# Refining a minibinder for a thioesterase domain-containing protein

The target is a thioesterase domain-containing protein.

Target sequence: MDIEAFFENMPFADLLDIEITTVDNGHAEGHIEMREELSWNEEQIMAHGGVTFTLADTVGGAALVSLVDQPVPTIDMRIDYLEAGTGDLRAEADVVRHGGDVGVVNVEVYAEDDAQVADARGVYKTG

Starting binder: SNVRIRKIFRKDGKRYAIVAADAPSEADAERAARARLAERLGVDPSRLVARKSRREREGRYLFLFEVLN

The predicted pose of the binder on its target:
Amino acid sequence: MDIEAFFENMPFADLLDIEITTVDNGHAEGHIEMREELSWNEEQIMAHGGVTFTLADTVGGAALVSLVDQPVPTIDMRIDYLEAGTGDLRAEADVVRHGGDVGVVNVEVYAEDDAQVADARGVYKTG
Amino acid sequence: SNVRIRKIFRKDGKRYAIVAADAPSEADAERAARARLAERLGVDPSRLVARKSRREREGRYLFLFEVLN
Repeated sequence: MDIEAFFENMPFADLLDIEITTVDNGHAEGHIEMREELSWNEEQIMAHGGVTFTLADTVGGAALVSLVDQPVPTIDMRIDYLEAGTGDLRAEADVVRHGGDVGVVNVEVYAEDDAQVADARGVYKTG
Repeated sequence: SNVRIRKIFRKDGKRYAIVAADAPSEADAERAARARLAERLGVDPSRLVARKSRREREGRYLFLFEVLN
């Protein structure tokens, strides 16, 4: 196993304190602890859409990395923002398919209050 | 005093975690990282083996822990 690949640092993910909580064979889960700087709303802590997008993109990429063992740049991501939610976010990603050049991942994002904040489909370069 | 668990993952049937810790030395950072990870996973700290480490920047260290069964 190449341990050095797991030490890679993603400065933007570190800035947001994104945690990858599970990675296993094309499935990944991630979490972000919300704070005022990540909120669009001054009175309630509710994730800005860009924060939600970054979590989805990061966790989707991690799911593919678990299968191809190399970095996978994002080609495209479509995200639907479904509900407003409060509190921390968690994301669950599952690889739909991967080939020699392109991988596809579905990502669901939930808030701490169990609202489904977003549904996303990511496409990443795997080759 | 900042300790961040960045990843928890499985590879080849083994469980690992990558933990970042702010501390004045690597030894202090490892102790803090081990304590936080053990608390988070609910395991005895002796189950955590630091396989790799490096300094990310002054005062901040990264560790790869294997979580023994």

All structures and binding effects described here are computed predictions, not measurements.

## The first strand and the acidic residues nearby

Does K7M make the binder less effective at binding the target?

Prediction: No, more effective. On the binder's first strand, lysine touches only the target's I20, while methionine also reaches F6 and V23. An uncharged, flexible chain probably suits this hydrophobic patch. K7M joins the parent sequence, against which each new candidate is compared.

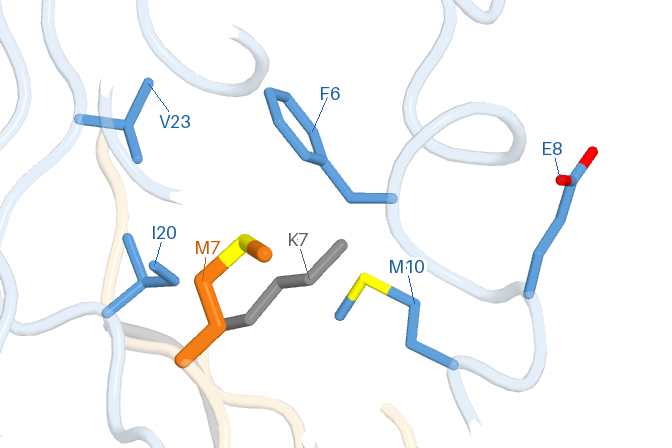
K7M near the target's F6, I20 and V23, with the old side chain gray, the new one orange and target residues blue. Throughout, dashed lines are the polar contacts of just the one model drawn; the text counts only contacts that most of the models share.

Does R4M damage binding?

Prediction: It does, severely. The binder's R4 rests against the target's D17 and forms a salt bridge, which methionine cannot do. The candidate cannot be placed reliably on the target, so blaming the lost charge is an inference.

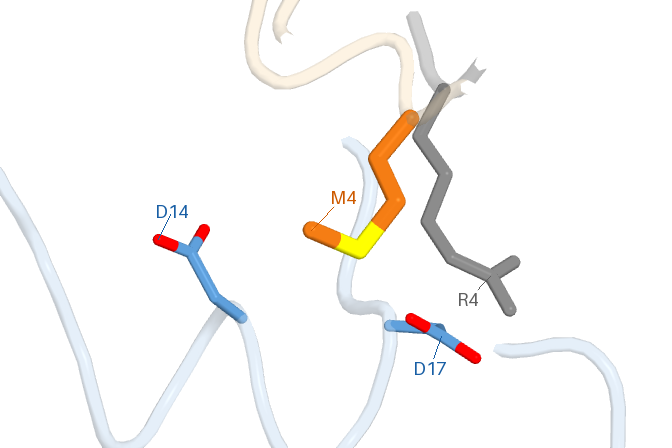
R4M beside the target's D14 and D17.

Might R40G make this a weaker binder?

Prediction: Not weaker, about equivalent. Glycine removes a salt bridge between the binder's helix and the target's E19, apparently at little cost. The parent keeps R40.

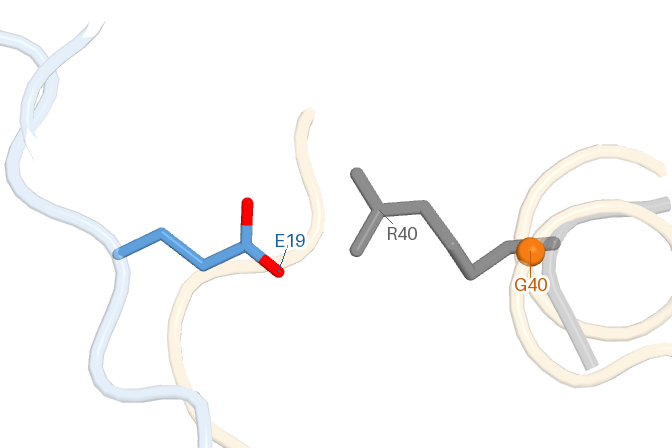
R40G beside the target's E19.

How does R4Q+R10A change affinity?

Prediction: It probably lowers it. Glutamine replaces the salt bridge to the target's D17 with a hydrogen bond. Alanine loses position 10's backbone hydrogen bond to the target's V23 and only grazes M1 and V23. Either substitution could be responsible, and neither is kept.

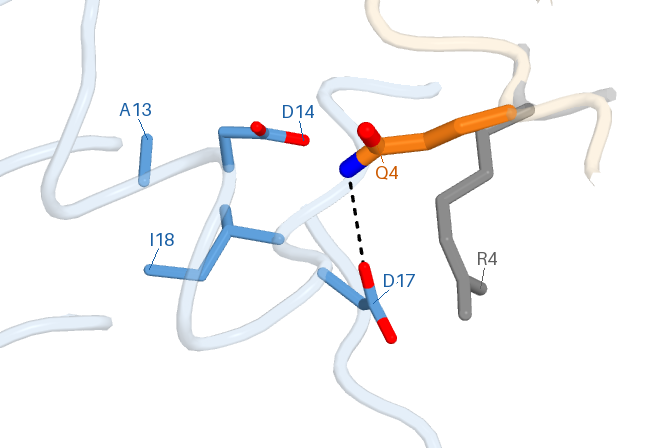
R4Q near the target's D14, D17 and I18.

Is binding better after R6K, or not?

Prediction: Not better, about unchanged. Lysine preserves the salt bridge to the target's D14 and the backbone hydrogen bond to I20, so either positive side chain seems adequate. The binder's R60 loses its own bridge to D14 without evident harm. R6 stays.

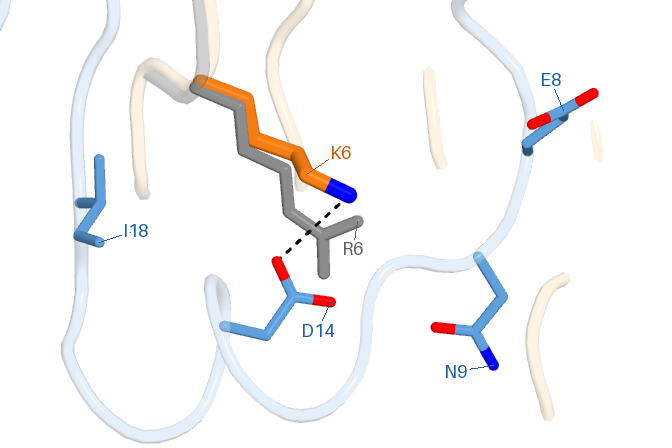
R6K near the target's N9, D14 and I18.

## Strand pairing and the adjoining helix

What does I8Y do to recognition of the target?

Prediction: Recognition improves. Tyrosine keeps the backbone hydrogen bond to the target's I20, adds backbone bonding to V23 and lies against T21. Aromatic residues often sit well across paired strands, and the ring may steady this pairing. I8Y enters the parent sequence.

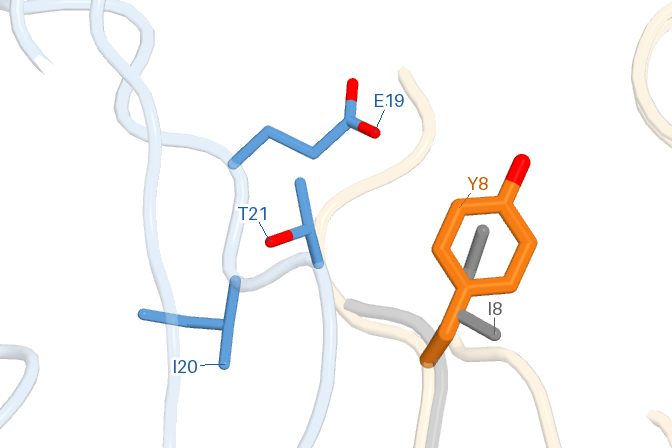
I8Y beside the target's E19, I20 and T21.

Does F9L make the binder less effective?

Prediction: Yes, far less. The binder's F9 nestles against the target's I3, F6 and V23. With leucine, no convincing arrangement of the complex emerges, suggesting that this patch needs the ring's size or flatness as well as its hydrophobicity.

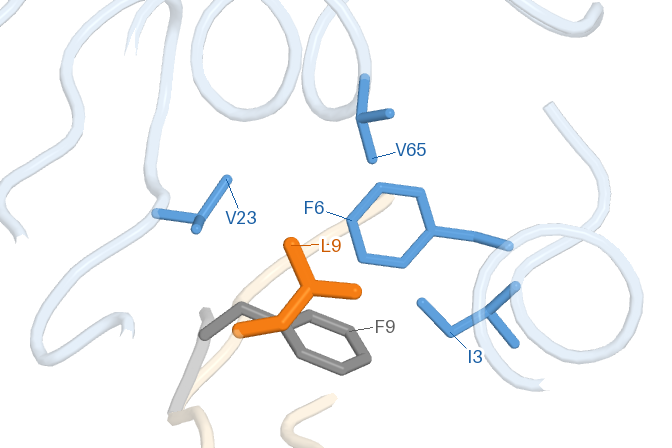
F9L among the target's I3, F6, V23 and V65.

Does Y8K harm binding?

Prediction: It does; binding suffers badly. Lysine still touches the target's T21 and gains a salt bridge to E19, but backbone bonding to V23 disappears. Elsewhere, the binder's K11, K52 and E56 lose contacts with the target's S66, E4 and N9, respectively. The new charge pair seems a poor exchange for the ring.

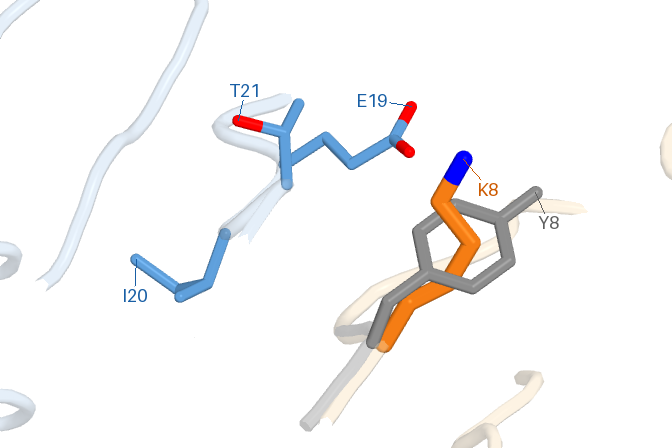
Y8K beside the target's E19, I20 and T21.

Would L64W weaken the binder?

Prediction: Yes, greatly. From the binder's fourth strand, L64 meets I3 and F7 on the target's helix. The tryptophan candidate has no dependable bound position, perhaps because the bulky ring crowds that helix.

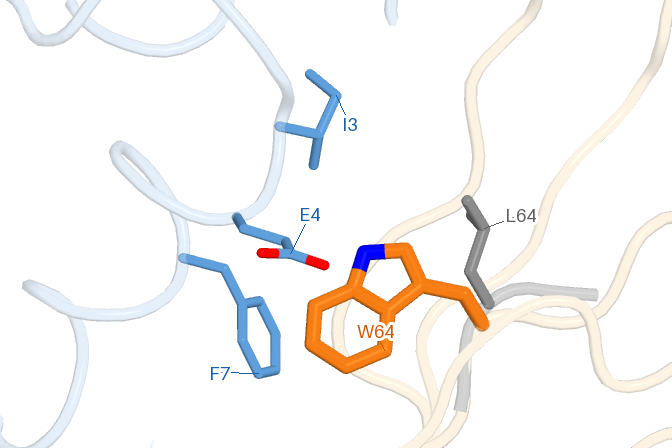
L64W near the target's I3, E4 and F7.

What happens to affinity with R10E+Y16H?

Prediction: It probably falls sharply. Glutamate loses arginine's backbone bond to the target's V23 and its contact with D24, while histidine, on the second strand, still touches the target's I3. The binder's Y8 and F9 also shed contacts. Repulsion from D24 is plausible, but the substitutions cannot be judged separately. Both are dropped.

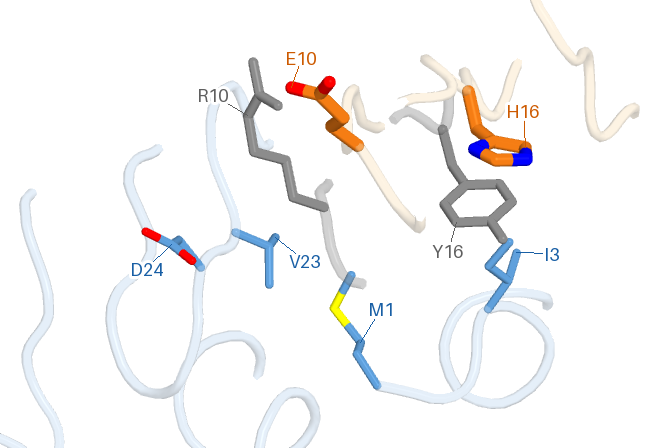
R10E+Y16H near the target's M1, I3, V23 and D24.

## The binder's sheet and periphery

Is binding better after K52L+L62A?

Prediction: Better, yes. On the third strand, leucine gives up a salt bridge to the target's E4 but still lies against E4 and F7. On the fourth, alanine keeps contact with F7. The binder's R54 shifts from hydrogen bonding to packing against the target's N9. The pair may fit around F7 more comfortably, though neither substitution can take sole credit. Both join the parent sequence.

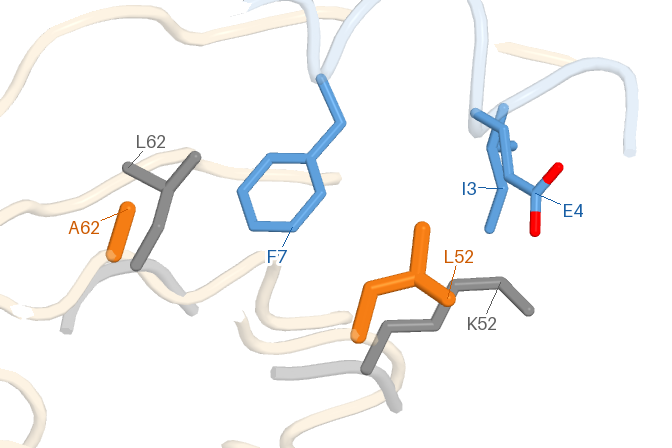
K52L+L62A near the target's I3, E4 and F7.

How does R40N affect recognition?

Prediction: Recognition looks essentially the same. Like glycine, asparagine gives up the helix's bridge to the target's E19. The binder's R4 also loses bonds to the target's D14 and I18 without a clear penalty. The parent is unchanged.

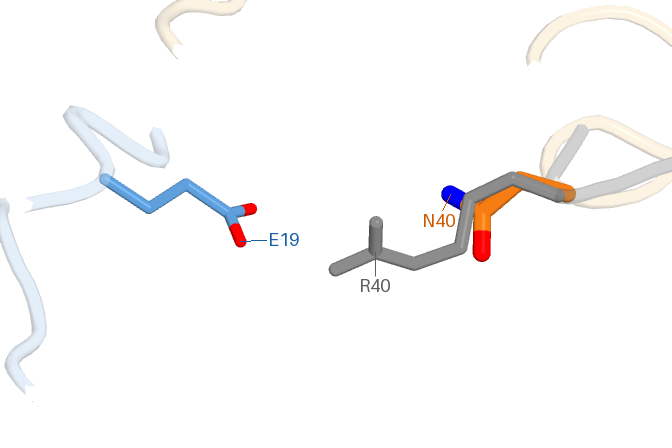
R40N beside the target's E19.

Does R15D leave the binder less effective?

Prediction: No, about equally effective. Neither side chain at this second-strand position holds a contact with the target, which may explain why reversing the charge is tolerated. R15 stays.

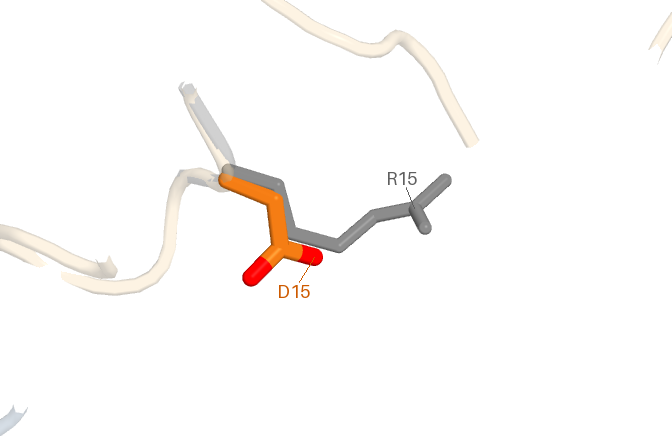
R15D, with no target residue close enough to draw.

Does E58P damage binding?

Prediction: It doesn't; binding is stable. This binder loop position makes no lasting target contact before or after, and it appears to accommodate proline's rigid backbone. The parent keeps E58.

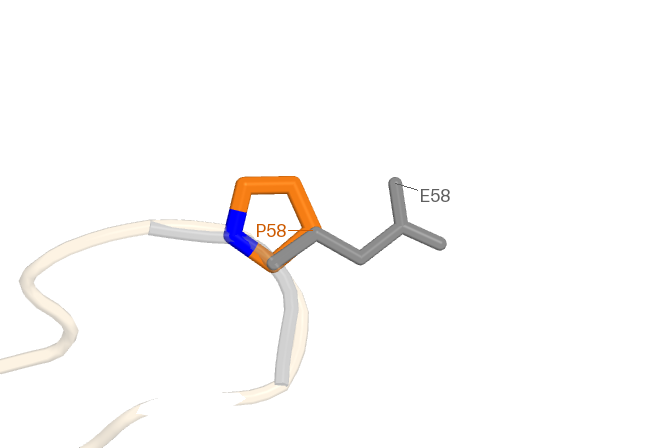
E58P, with no target residue near enough to show.

Could I18L make this a weaker binder?

Prediction: Yes, weaker. From the binder's second strand, isoleucine touches both F6 and F7 of the target, whereas leucine touches only F7. The two side chains are the same size, so branching probably matters here. I18 stays.

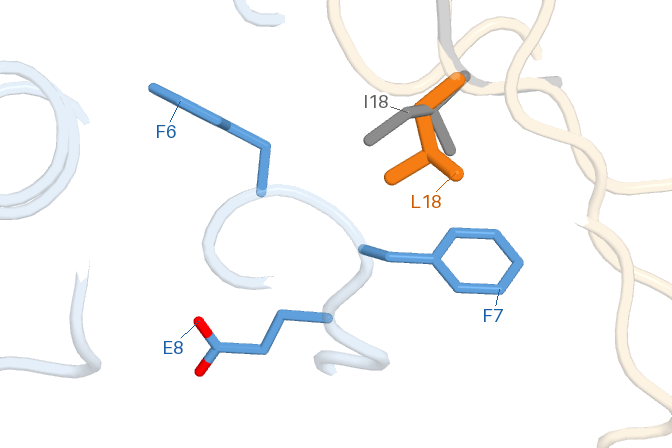
I18L near the target's F6, F7 and E8.

How does A50V change affinity?

Prediction: It probably leaves it unchanged. Neither residue at this third-strand position engages the target consistently, so the extra hydrophobic bulk seems to go unused. It is not adopted.

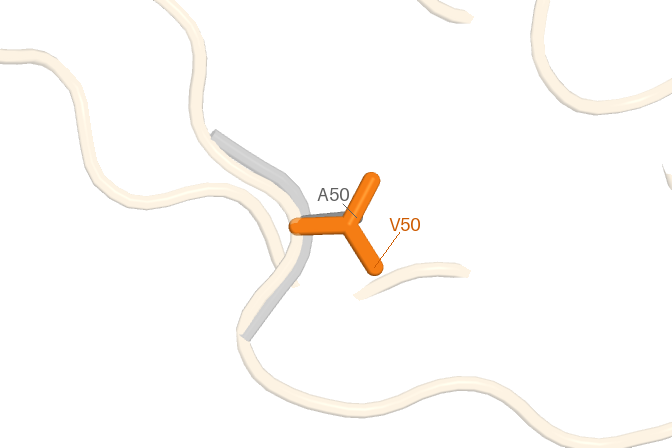
A50V, with no target residue within drawing range.

Is binding better after S53L+R60N, or not?

Prediction: No, it is much worse. Serine only brushes the target's F7, while leucine presses against E4 and E8. Asparagine loses the bridge to the target's D14. The binder shifts, gaining some contacts but losing those of its R4, F9 and R10 with the target's I18, F6 and D24, respectively. Leucine may push it out of place, since R6K loses the same bridge harmlessly, but neither substitution is tested alone. Both are dropped.

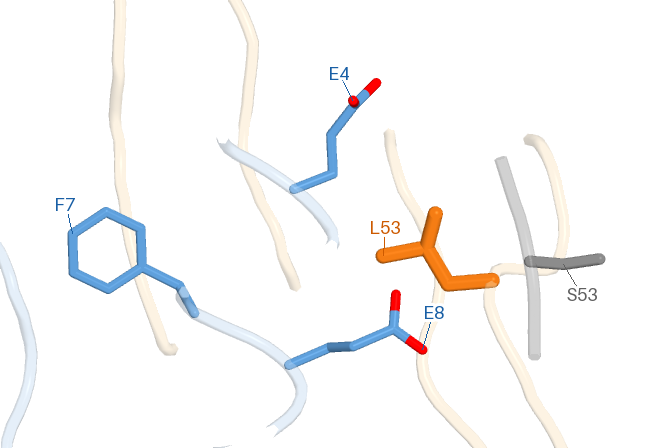
S53L near the target's E4, F7 and E8.

## The N-terminus and first strand

What effect does N2P have on recognition?

Prediction: Recognition looks much the same. Neither residue in this binder loop steadily touches the target, and the nearby R4 loses its hydrogen bond to the target's I18 backbone at no evident cost. N2 stays.

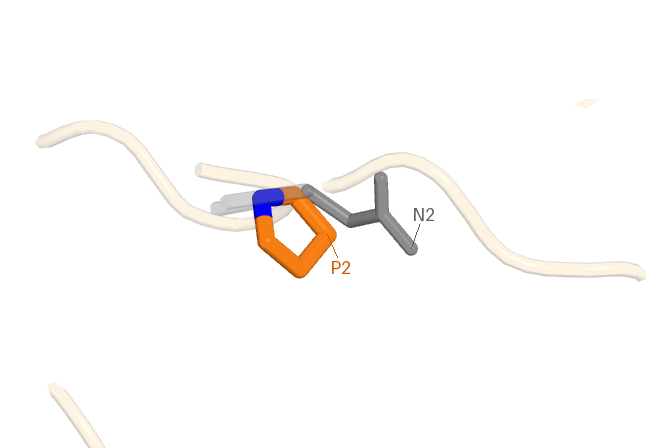
N2P, with no target residue close enough to appear.

Does Y8I make the binder less effective?

Prediction: Yes, less effective. Isoleucine retains backbone bonding to the target's I20 and V23 but loses contact with T21. This suggests that tyrosine's advantage lies in how it covers T21. Contact alone cannot be enough, since lysine also reaches it. Y8 stays.

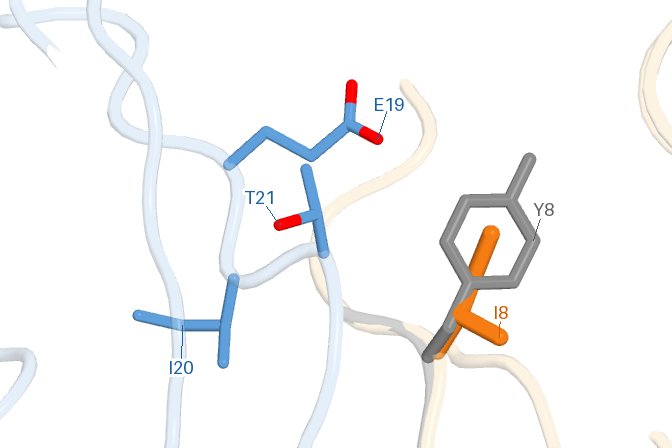
Y8I beside the target's E19, I20 and T21.

## What this target wants

The best design carries K7M+I8Y+K52L+L62A. It is predicted to bind far better than the starting design, with a confidently modelled interface.

Final binder: SNVRIRMYFRKDGKRYAIVAADAPSEADAERAARARLAERLGVDPSRLVARLSRREREGRYAFLFEVLN

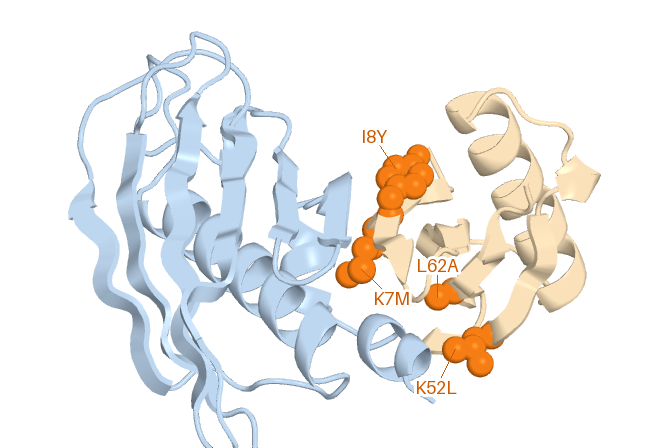
The final complex, with the target pale blue, the binder pale orange and the side chains that differ from the start as orange spheres.

The predictions favor a binder whose first strand pairs with the target's backbone at I20 and V23. Along that strand, they favor methionine at position 7 and phenylalanine at 9 against the target's F6 and V23, with tyrosine at 8 over T21. The binder's I18, L52, A62 and L64 extend the hydrophobic surface around the target's F7. Shape seems to count as much as hydrophobicity, so leucine at 9 or 18 and tryptophan at 64 are best avoided.

Positive charge is favored opposite the target's D14 and D17, with arginine at binder position 4 and either arginine or lysine at 6. Keeping the binder's R10, S53 and R60 is prudent, although they change only in paired substitutions. Salt bridges to the target's E19 look unhelpful: the one from position 40 is dispensable, and lysine at 8 forms one in a far poorer candidate. Binder positions 2, 15, 50 and 58 tolerate the substitutions tried but offer no predicted gain.